Editing a minibinder against a putative glycosyl hydrolase

The binder covers a surface made largely of beta strands, with exposed backbone edges, hydrophobic side chains between them and charged residues nearby. That surface belongs to a putative glycosyl hydrolase from Bifidobacterium magnum, possibly a single domain of it. All structures and outcomes here are computed, not measured.

Target sequence: MRFGVRIPAWSDGARTLLVDGSPNTTAPEDGIVYVTVDAHSDMTVTLELPMEAKLVRASNRVKETVGQVALMRGPIVYCAESCDNPGPLWLYTVNPGEAASAEHDEGLLGGVTVVRQPAWRQPEDPETQPLYVPATPRPREACEVTMVPYYTWANRDEGQMRVWLPCAPYEADTNR

Starting binder, 76 residues: SAAFFSERFYSSAGDNSDASTLRLRIKVDRPTIRLLVAYAEHGPDAIEALGSDDPERDREVLAVLLQFFFVELDDN

The predicted pose of the binder on its target:
């Protein structure tokens, strides 16, 4: 009998696999590492996978999200909610050049990891301003977007929610 | 895919205090092997085939296990 361990694609090949405390470095075959198991013995399998917060974008063939990113930690999709972030959520622009911070909050929503993503926020235009004005550079202020797992949405309130946020251009992408 | 996975299933059983790493620590014991073997033999009907005392819990456990683990039976 073989015990299969799936190495998820979202880990990008980074993983630590321990079998009874001993490292297993076998290369996956179709995303799977097999371990031989004696059905009459207990063993402990430990799989460690990277869960660093990272920004993802859709292919530029998906026009609805061009210029936008989502935040993920491993397989977990994150979102911003208006209860955590002042002002209209569409006025935030993610700063991809600074690292997000993550913190586990045991009291929030039954225990979740909250991410604070560096961003800029532009002020909302005055209500007295015409709807259409000459395009000029806009002031913006450095801030953080507070983000929570998307699976917790609708548990707190009826406010605005966004998975996809505007993002500034990546410097590394422009130099490749 | 990513939307179904919940880190909560393993956070109380494992040491997941480091937000940058998911640690799944599974004791592969007789009850766990029985669930996985039943699934390999019976597919979606595994829990009914086992005659589980708590079928709803065993379905939940099996659903989580199958995200990362399975057994492959020999021909004998």
């Amino acid at each position: 009998m073989r015990f299969g361990v799936r190495i998820p694609a979202w880990s990008d090949g980074a993983r630590t696999l321990l079998v009874d405390g001993s490292p297993n470095t076998t290369a996956p075959e179709d995303g799977i590492v097999y371990v031989t198991v004696d059905a009459h013995s207990d063993m402990t399998v430990t799989l460690e996978l990277p869960m660093e917060a990272k920004l993802v974008r859709a292919s530029n063939r998906v026009k609805e999200t061009v210029g936008q990113v989502a935040l993920m930690r491993g397989p977990i999709v994150y979102c911003a909610e208006s209860c955590d972030n002042p002002g209209p959520l569409w006025l935030y622009t993610v700063n991809p050049g600074e690292a997000a911070s993550a913190e586990h909050d045991e009291g929030l929503l039954g225990g979740v990891t909250v991410v604070r993503q560096p961003a800029w926020r532009q002020p909302e235009d005055p209500e007295t301003q015409p709807l259409y004005v000459p395009a000029t550079p806009r002031p913006r202020e450095a801030c953080e977007v507070t983000m929570v797992p998307y699976y917790t949405w609708a548990n707190r309130d009826e406010g605005q929610m966004r998975v996809w946020l505007p993002c500034a251009p990546y410097e590394a992408d422009t130099n490749r | 895919s990513a939307a179904f996975f919940s880190e909560r299933f393993y956070s109380s059983a494992g040491d997941n205090s480091d937000a940058s790493t998911l640690r799944l620590r599974i004791k592969v014991d007789r009850p766990t092997i029985r669930l996985l073997v039943a699934y390999a033999e019976h597919g979606p009907d595994a829990i009914e085939a086992l005659g589980s005392d708590d079928p709803e819990r065993d379905r939940e456990v099996l659903a989580v296990l199958l995200q990362f683990f399975f057994v492959e039976l020999d021909d004998n």

Each round edits the best design so far and is compared with it. Edits are carried forward only where stated.

Round 1. Binder R25, on the second strand, packs against target T44. Does R25Y improve predicted recognition of the target? Result: No, recognition is essentially unaffected. The tyrosine only grazes target T46 and L47, and binder T21 leaves target E48, so the original contact seems dispensable.

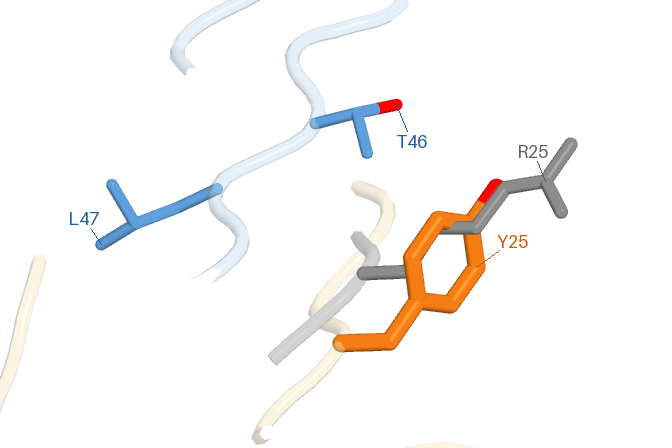
R25Y near target T46 and L47, with the old binder overlaid on the new pose, the old side chain gray, the new one orange and target residues blue. The close-ups each come from a single predicted structure, whose polar contacts are dashed; the text follows the consensus of the predictions, so the two can differ.

Round 2. Binder R30, in the second helix, brushes target D42. Can R30L be regarded as beneficial for engaging the target? Result: No, it is predicted to be inconsequential. Leucine finds no steady partner, and the arginine probably contributed little.

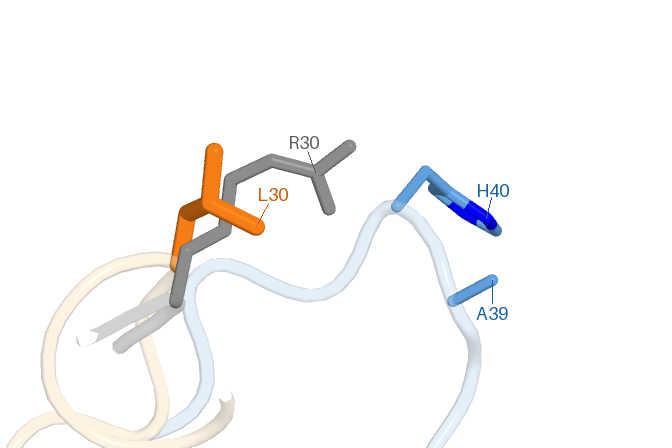
R30L with target A39 and H40.

Round 3. Binder E72, on the third strand, pairs its backbone with target R2, forms a salt bridge to it and packs against target Y34. Is E72Y a help, a hindrance or neither for predicted binding? Result: Neither, really. Tyrosine keeps the backbone pairing and lies against both residues, so packing may compensate for the lost salt bridge.

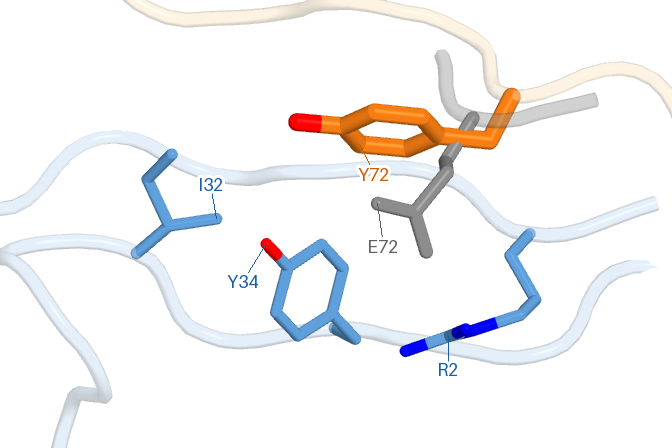
E72Y with target R2, I32 and Y34.

Round 4. Binder V28, on the second strand, pairs with the backbone of target M43 and packs against target F3, M43 and V45. Is V28Y bad news for binding? Result: No, the prediction is neutral. Tyrosine keeps the pairing and packs against target M1, V37 and M43, while binder I33 picks up target F3 and binder K27 loses target D42. Gains and losses appear to cancel.

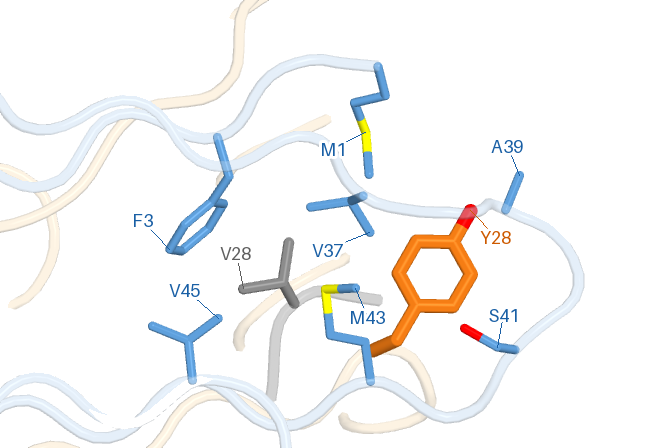
V28Y among target M1, F3, V37, M43 and V45.

Round 5. Binder loop residue D29 grazes target D42, and binder F69, on the third strand, packs against target F3 and V5. Does the D29H+F69Q variant hold the target as well as before? Result: No, it is predicted to hold far less well. Its placement is too uncertain to read contacts from. Polar glutamine would suit that hydrophobic patch poorly, but the two edits cannot be separated.

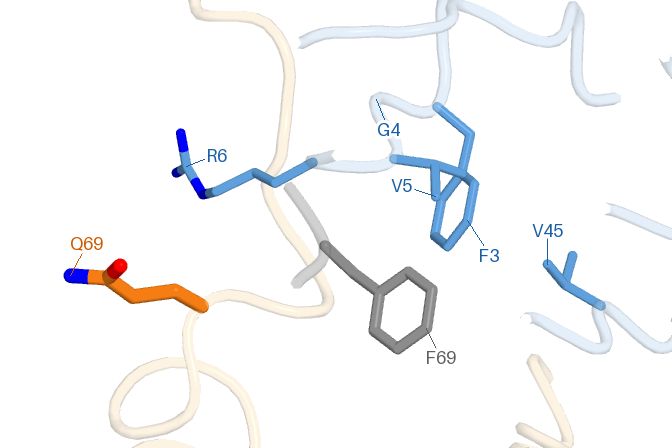
F69Q near target F3, V5 and V45, with the variant overlaid on the earlier design's pose.

Round 6. Binder L24 pairs with the backbone of target L47. Binder F70 pairs with target G4 and packs against target G4, R6, I32 and Y34. What is the verdict on L24F+F70L? Result: Detrimental to predicted binding, with no reliable placement of the binder. Leucine may cover less surface than the ring at 70, or phenylalanine may crowd position 24.

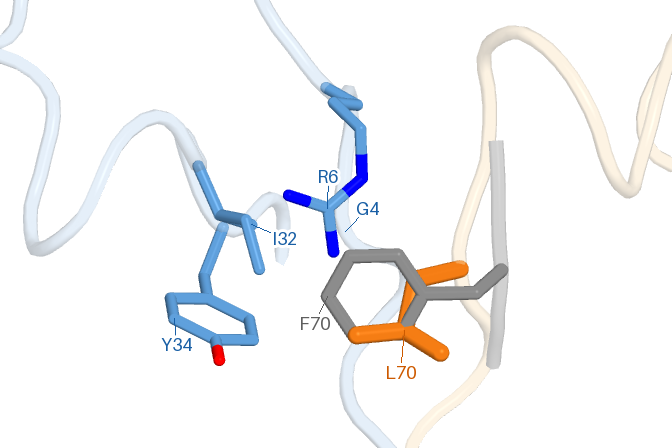
F70L with target G4, R6, I32 and Y34.

Round 7. Binder R30 again starts in marginal contact with target D42. Does R30G improve predicted recognition? Result: Yes, greatly, and this becomes the best design so far. Glycine has no steady target contact, but its neighbors rearrange. Binder V28 trades target F3 for V37, binder D29 settles against target S41 and D42, and binder K27 loses its salt bridge to D42. Since leucine was neutral here, the gain may come from glycine's backbone freedom more than from removing arginine.

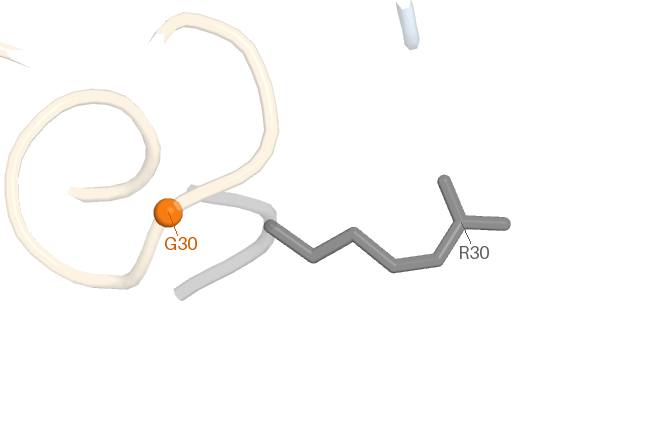
R30G with the old binder overlaid on the new pose and no target residue close enough to draw.

Round 8. Binder S11, in the first helix, has no steady target contact. Can S11K be considered beneficial? Result: No, it is inconsequential in the prediction. Lysine forms a salt bridge with target E106, while binder F4 leaves target Y151. A charge pair exposed to water often adds little.

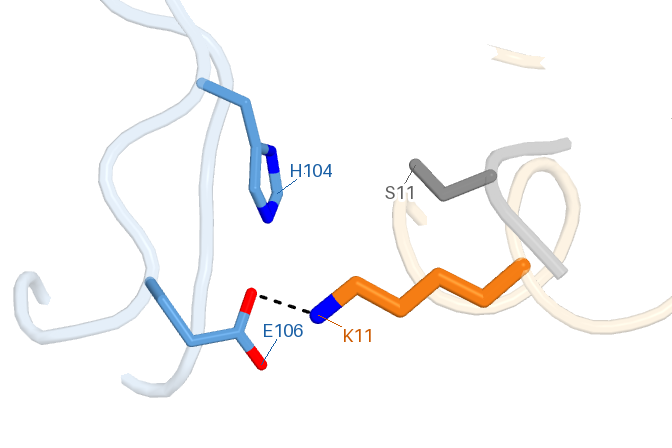
S11K with target H104 and E106.

Round 9. Binder loop residue F4 packs against target Y151. Binder I26 pairs with the backbone of target V45 and packs against target F3. Does F4I+I26V help, hinder or do neither? Result: Neither, for predicted binding. Valine preserves both interactions. Position 4 loses its contact, but binder E7 gains a backbone hydrogen bond to Y151, which may compensate.

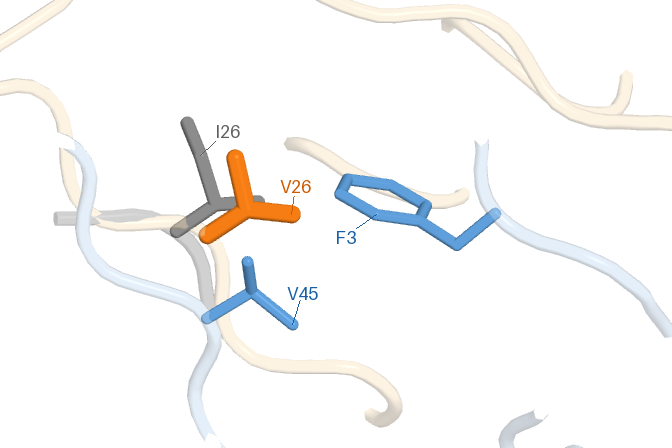
I26V with target F3 and V45.

Round 10. Binder I26 sits against target F3 and pairs with V45, while binder Q67, in the fourth helix, skims target R6. Is I26W+Q67D bad news? Result: Yes, predicted binding suffers. Tryptophan keeps the pairing but loses F3, and aspartate still only skims R6. Binder V28 swaps target V37 for F3, and binder D29 leaves target S41. Tryptophan may be too bulky, though neither edit is tested alone.

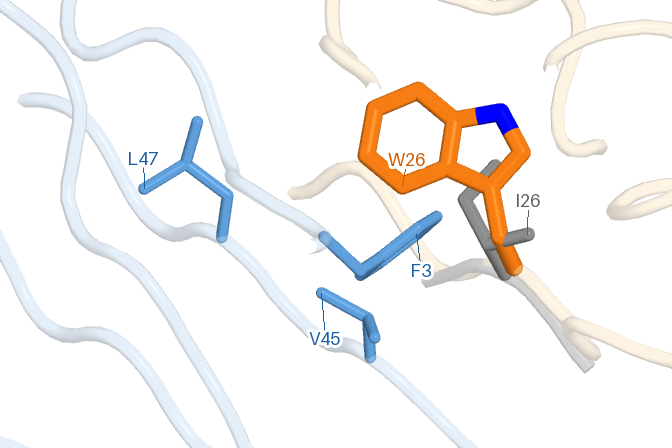
I26W with target F3, V45 and L47.

Round 11. Binder F69 now packs against target F3, V5 and L47. Does the F69L variant hold on as well? Result: No, its predicted hold is far weaker. Leucine reaches only V5, and binder I26 also loses target F3. Hydrophobicity alone seems insufficient: the patch probably needs the broad ring, which also fits the result with glutamine in round 5.

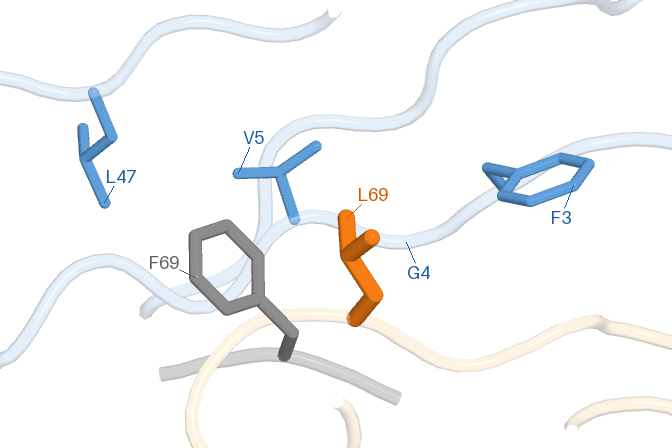
F69L with target F3, G4, V5 and L47.

Round 12. Binder S11 still lacks a steady partner on the target. What is the verdict on S11R? Result: Neutral for predicted binding. Arginine finds no lasting contact either, and binder F4 slips off target Y151. In this pose, a positive charge here appears to offer little.

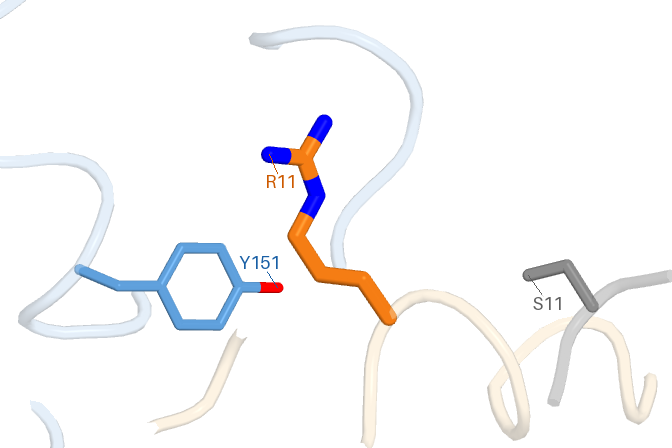
S11R with target Y151, the old binder overlaid on the new pose.

Round 13. Binder F4 rests on target Y151, while binder loop residue L73 makes no steady contact. Does F4W+L73A improve recognition? Result: No, predicted recognition is about the same. Neither new residue engages the target steadily, and binder E7 loses contacts with target I76 and T113. As in round 9, the packing at position 4 looks expendable.

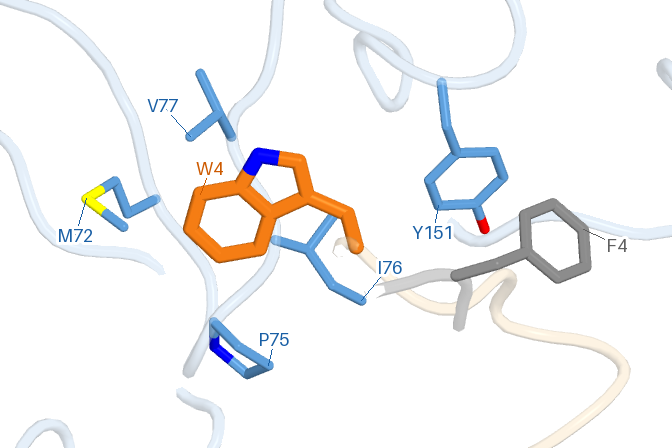
F4W with target M72, P75, I76, V77 and Y151.

Round 14. Binder A19, on the first strand, makes a backbone hydrogen bond to target R73. Can A19P be regarded as beneficial? Result: No, its predicted effect is negligible. Proline keeps the bond, presumably through its carbonyl, and adds packing against target A102 that seems too modest to matter.

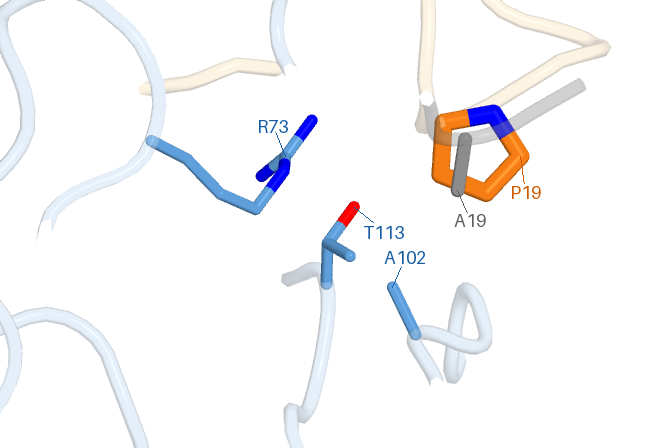
A19P with target R73, A102 and T113.

Round 15. Binder D29 pairs with the backbone of target S41 and packs against target S41 and D42. Is D29K a help, a hindrance or neither? Result: Neither, in the prediction. Lysine packs against target H40, S41 and D42 and forms a salt bridge with D42, perhaps only making up for the lost backbone pairing.

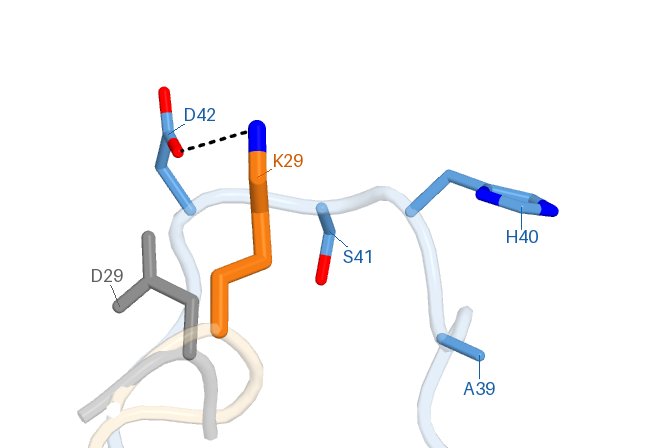
D29K with target H40, S41 and D42.

Round 16. Binder V37, in the second helix, lightly touches target M1. Is V37N bad news for binding? Result: Yes, predicted binding suffers badly. Asparagine has no steady contact, and binder F4, E7 and D29 leave target Y151, I76 and S41, respectively, although some other contacts form. Losing so light a touch hardly explains this. A polar residue with low helix propensity may unsettle the binder's own packing.

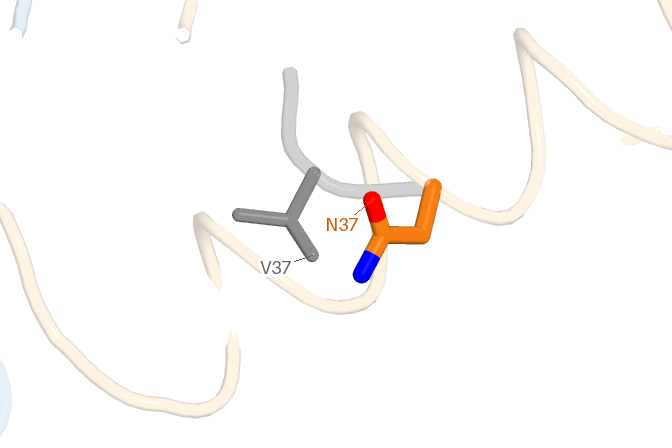
V37N with the old binder overlaid on the new pose and no target residue near enough to show.

Round 17. Binder R23, on the second strand, packs against target T46 and E48 and forms a salt bridge with E48. Does the R23Y variant hold on as well as before? Result: Yes, and it is predicted to hold better, so it joins R30G in the best design so far. Tyrosine packs against E48 and the pose shifts. Binder S20 and T21 take over backbone hydrogen bonding to target R73 from binder A19, and binder S6 meets target Y151. The new seating, more than the ring's own contact, may explain the gain.

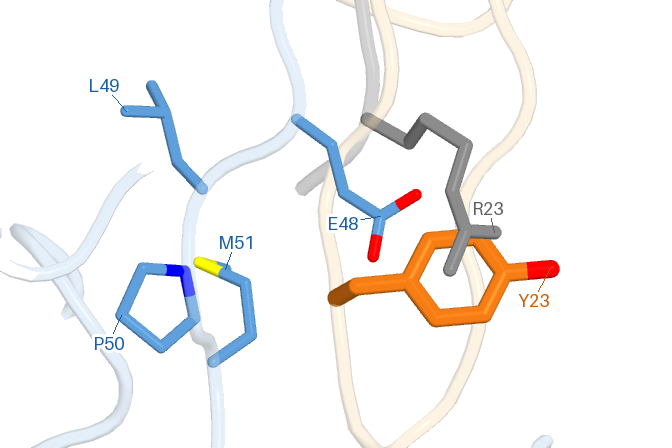
R23Y with target E48, L49, P50 and M51, the old binder overlaid on the new pose.

Round 18. In the shifted pose, neither binder S11 nor A19 has a steady target contact. What is the verdict on S11R+A19L? Result: Beneficial for predicted binding, and both edits are kept. Arginine hydrogen-bonds to target H104, leucine packs against hydrophobic target M51, and binder E7 regains target I76. S11R alone was neutral, but in the earlier pose, so neither edit can take sole credit.

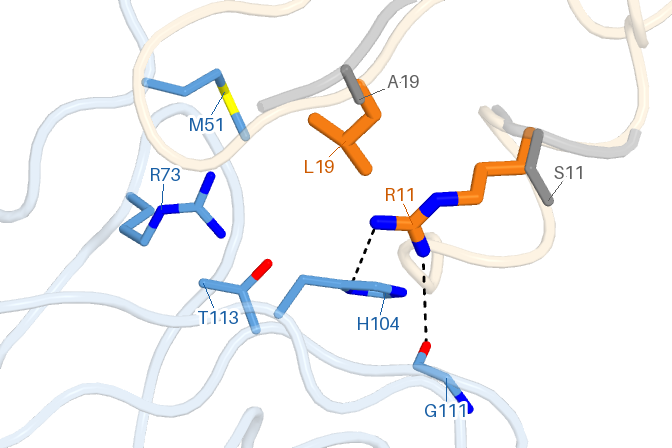
S11R+A19L with target M51, R73, H104 and T113.

The best design overall carries S11R+A19L+R23Y+R30G. It is predicted to bind far better than the start, with a confidently modelled interface.

Final binder: SAAFFSERFYRSAGDNSDLSTLYLRIKVDGPTIRLLVAYAEHGPDAIEALGSDDPERDREVLAVLLQFFFVELDDN

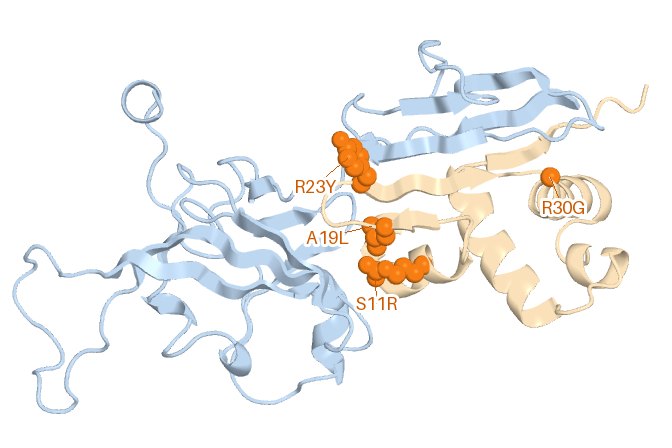
The whole final complex, with the target pale blue, the binder pale orange and side chains that differ from the start as orange spheres.

What does this target want? The predictions favor backbone pairing along two of its strand edges. Binder F68, F70 and E72 pair with target R6, G4 and R2. Binder L22, L24, I26 and V28 pair with target M51, L49, L47 and V45, a register two residues along from the start.

Between these edges, the predictions favor hydrophobic cover for target M1, F3, V5 and L47, above all phenylalanine at binder 69, supported by I33, L36, V37 and V71. They also favor glycine at binder 30, tyrosine at 23, and R11 together with L19. Binder E7 keeps a salt bridge to target R73, though it is never varied.

The predictions argue against shrinking F69 or placing asparagine at binder 37. Less certainly, because these edits come in pairs, they disfavor a polar residue at 69, tryptophan at 26, and L24F with F70L. New salt bridges from binder 11 or 29 bring no predicted gain on their own.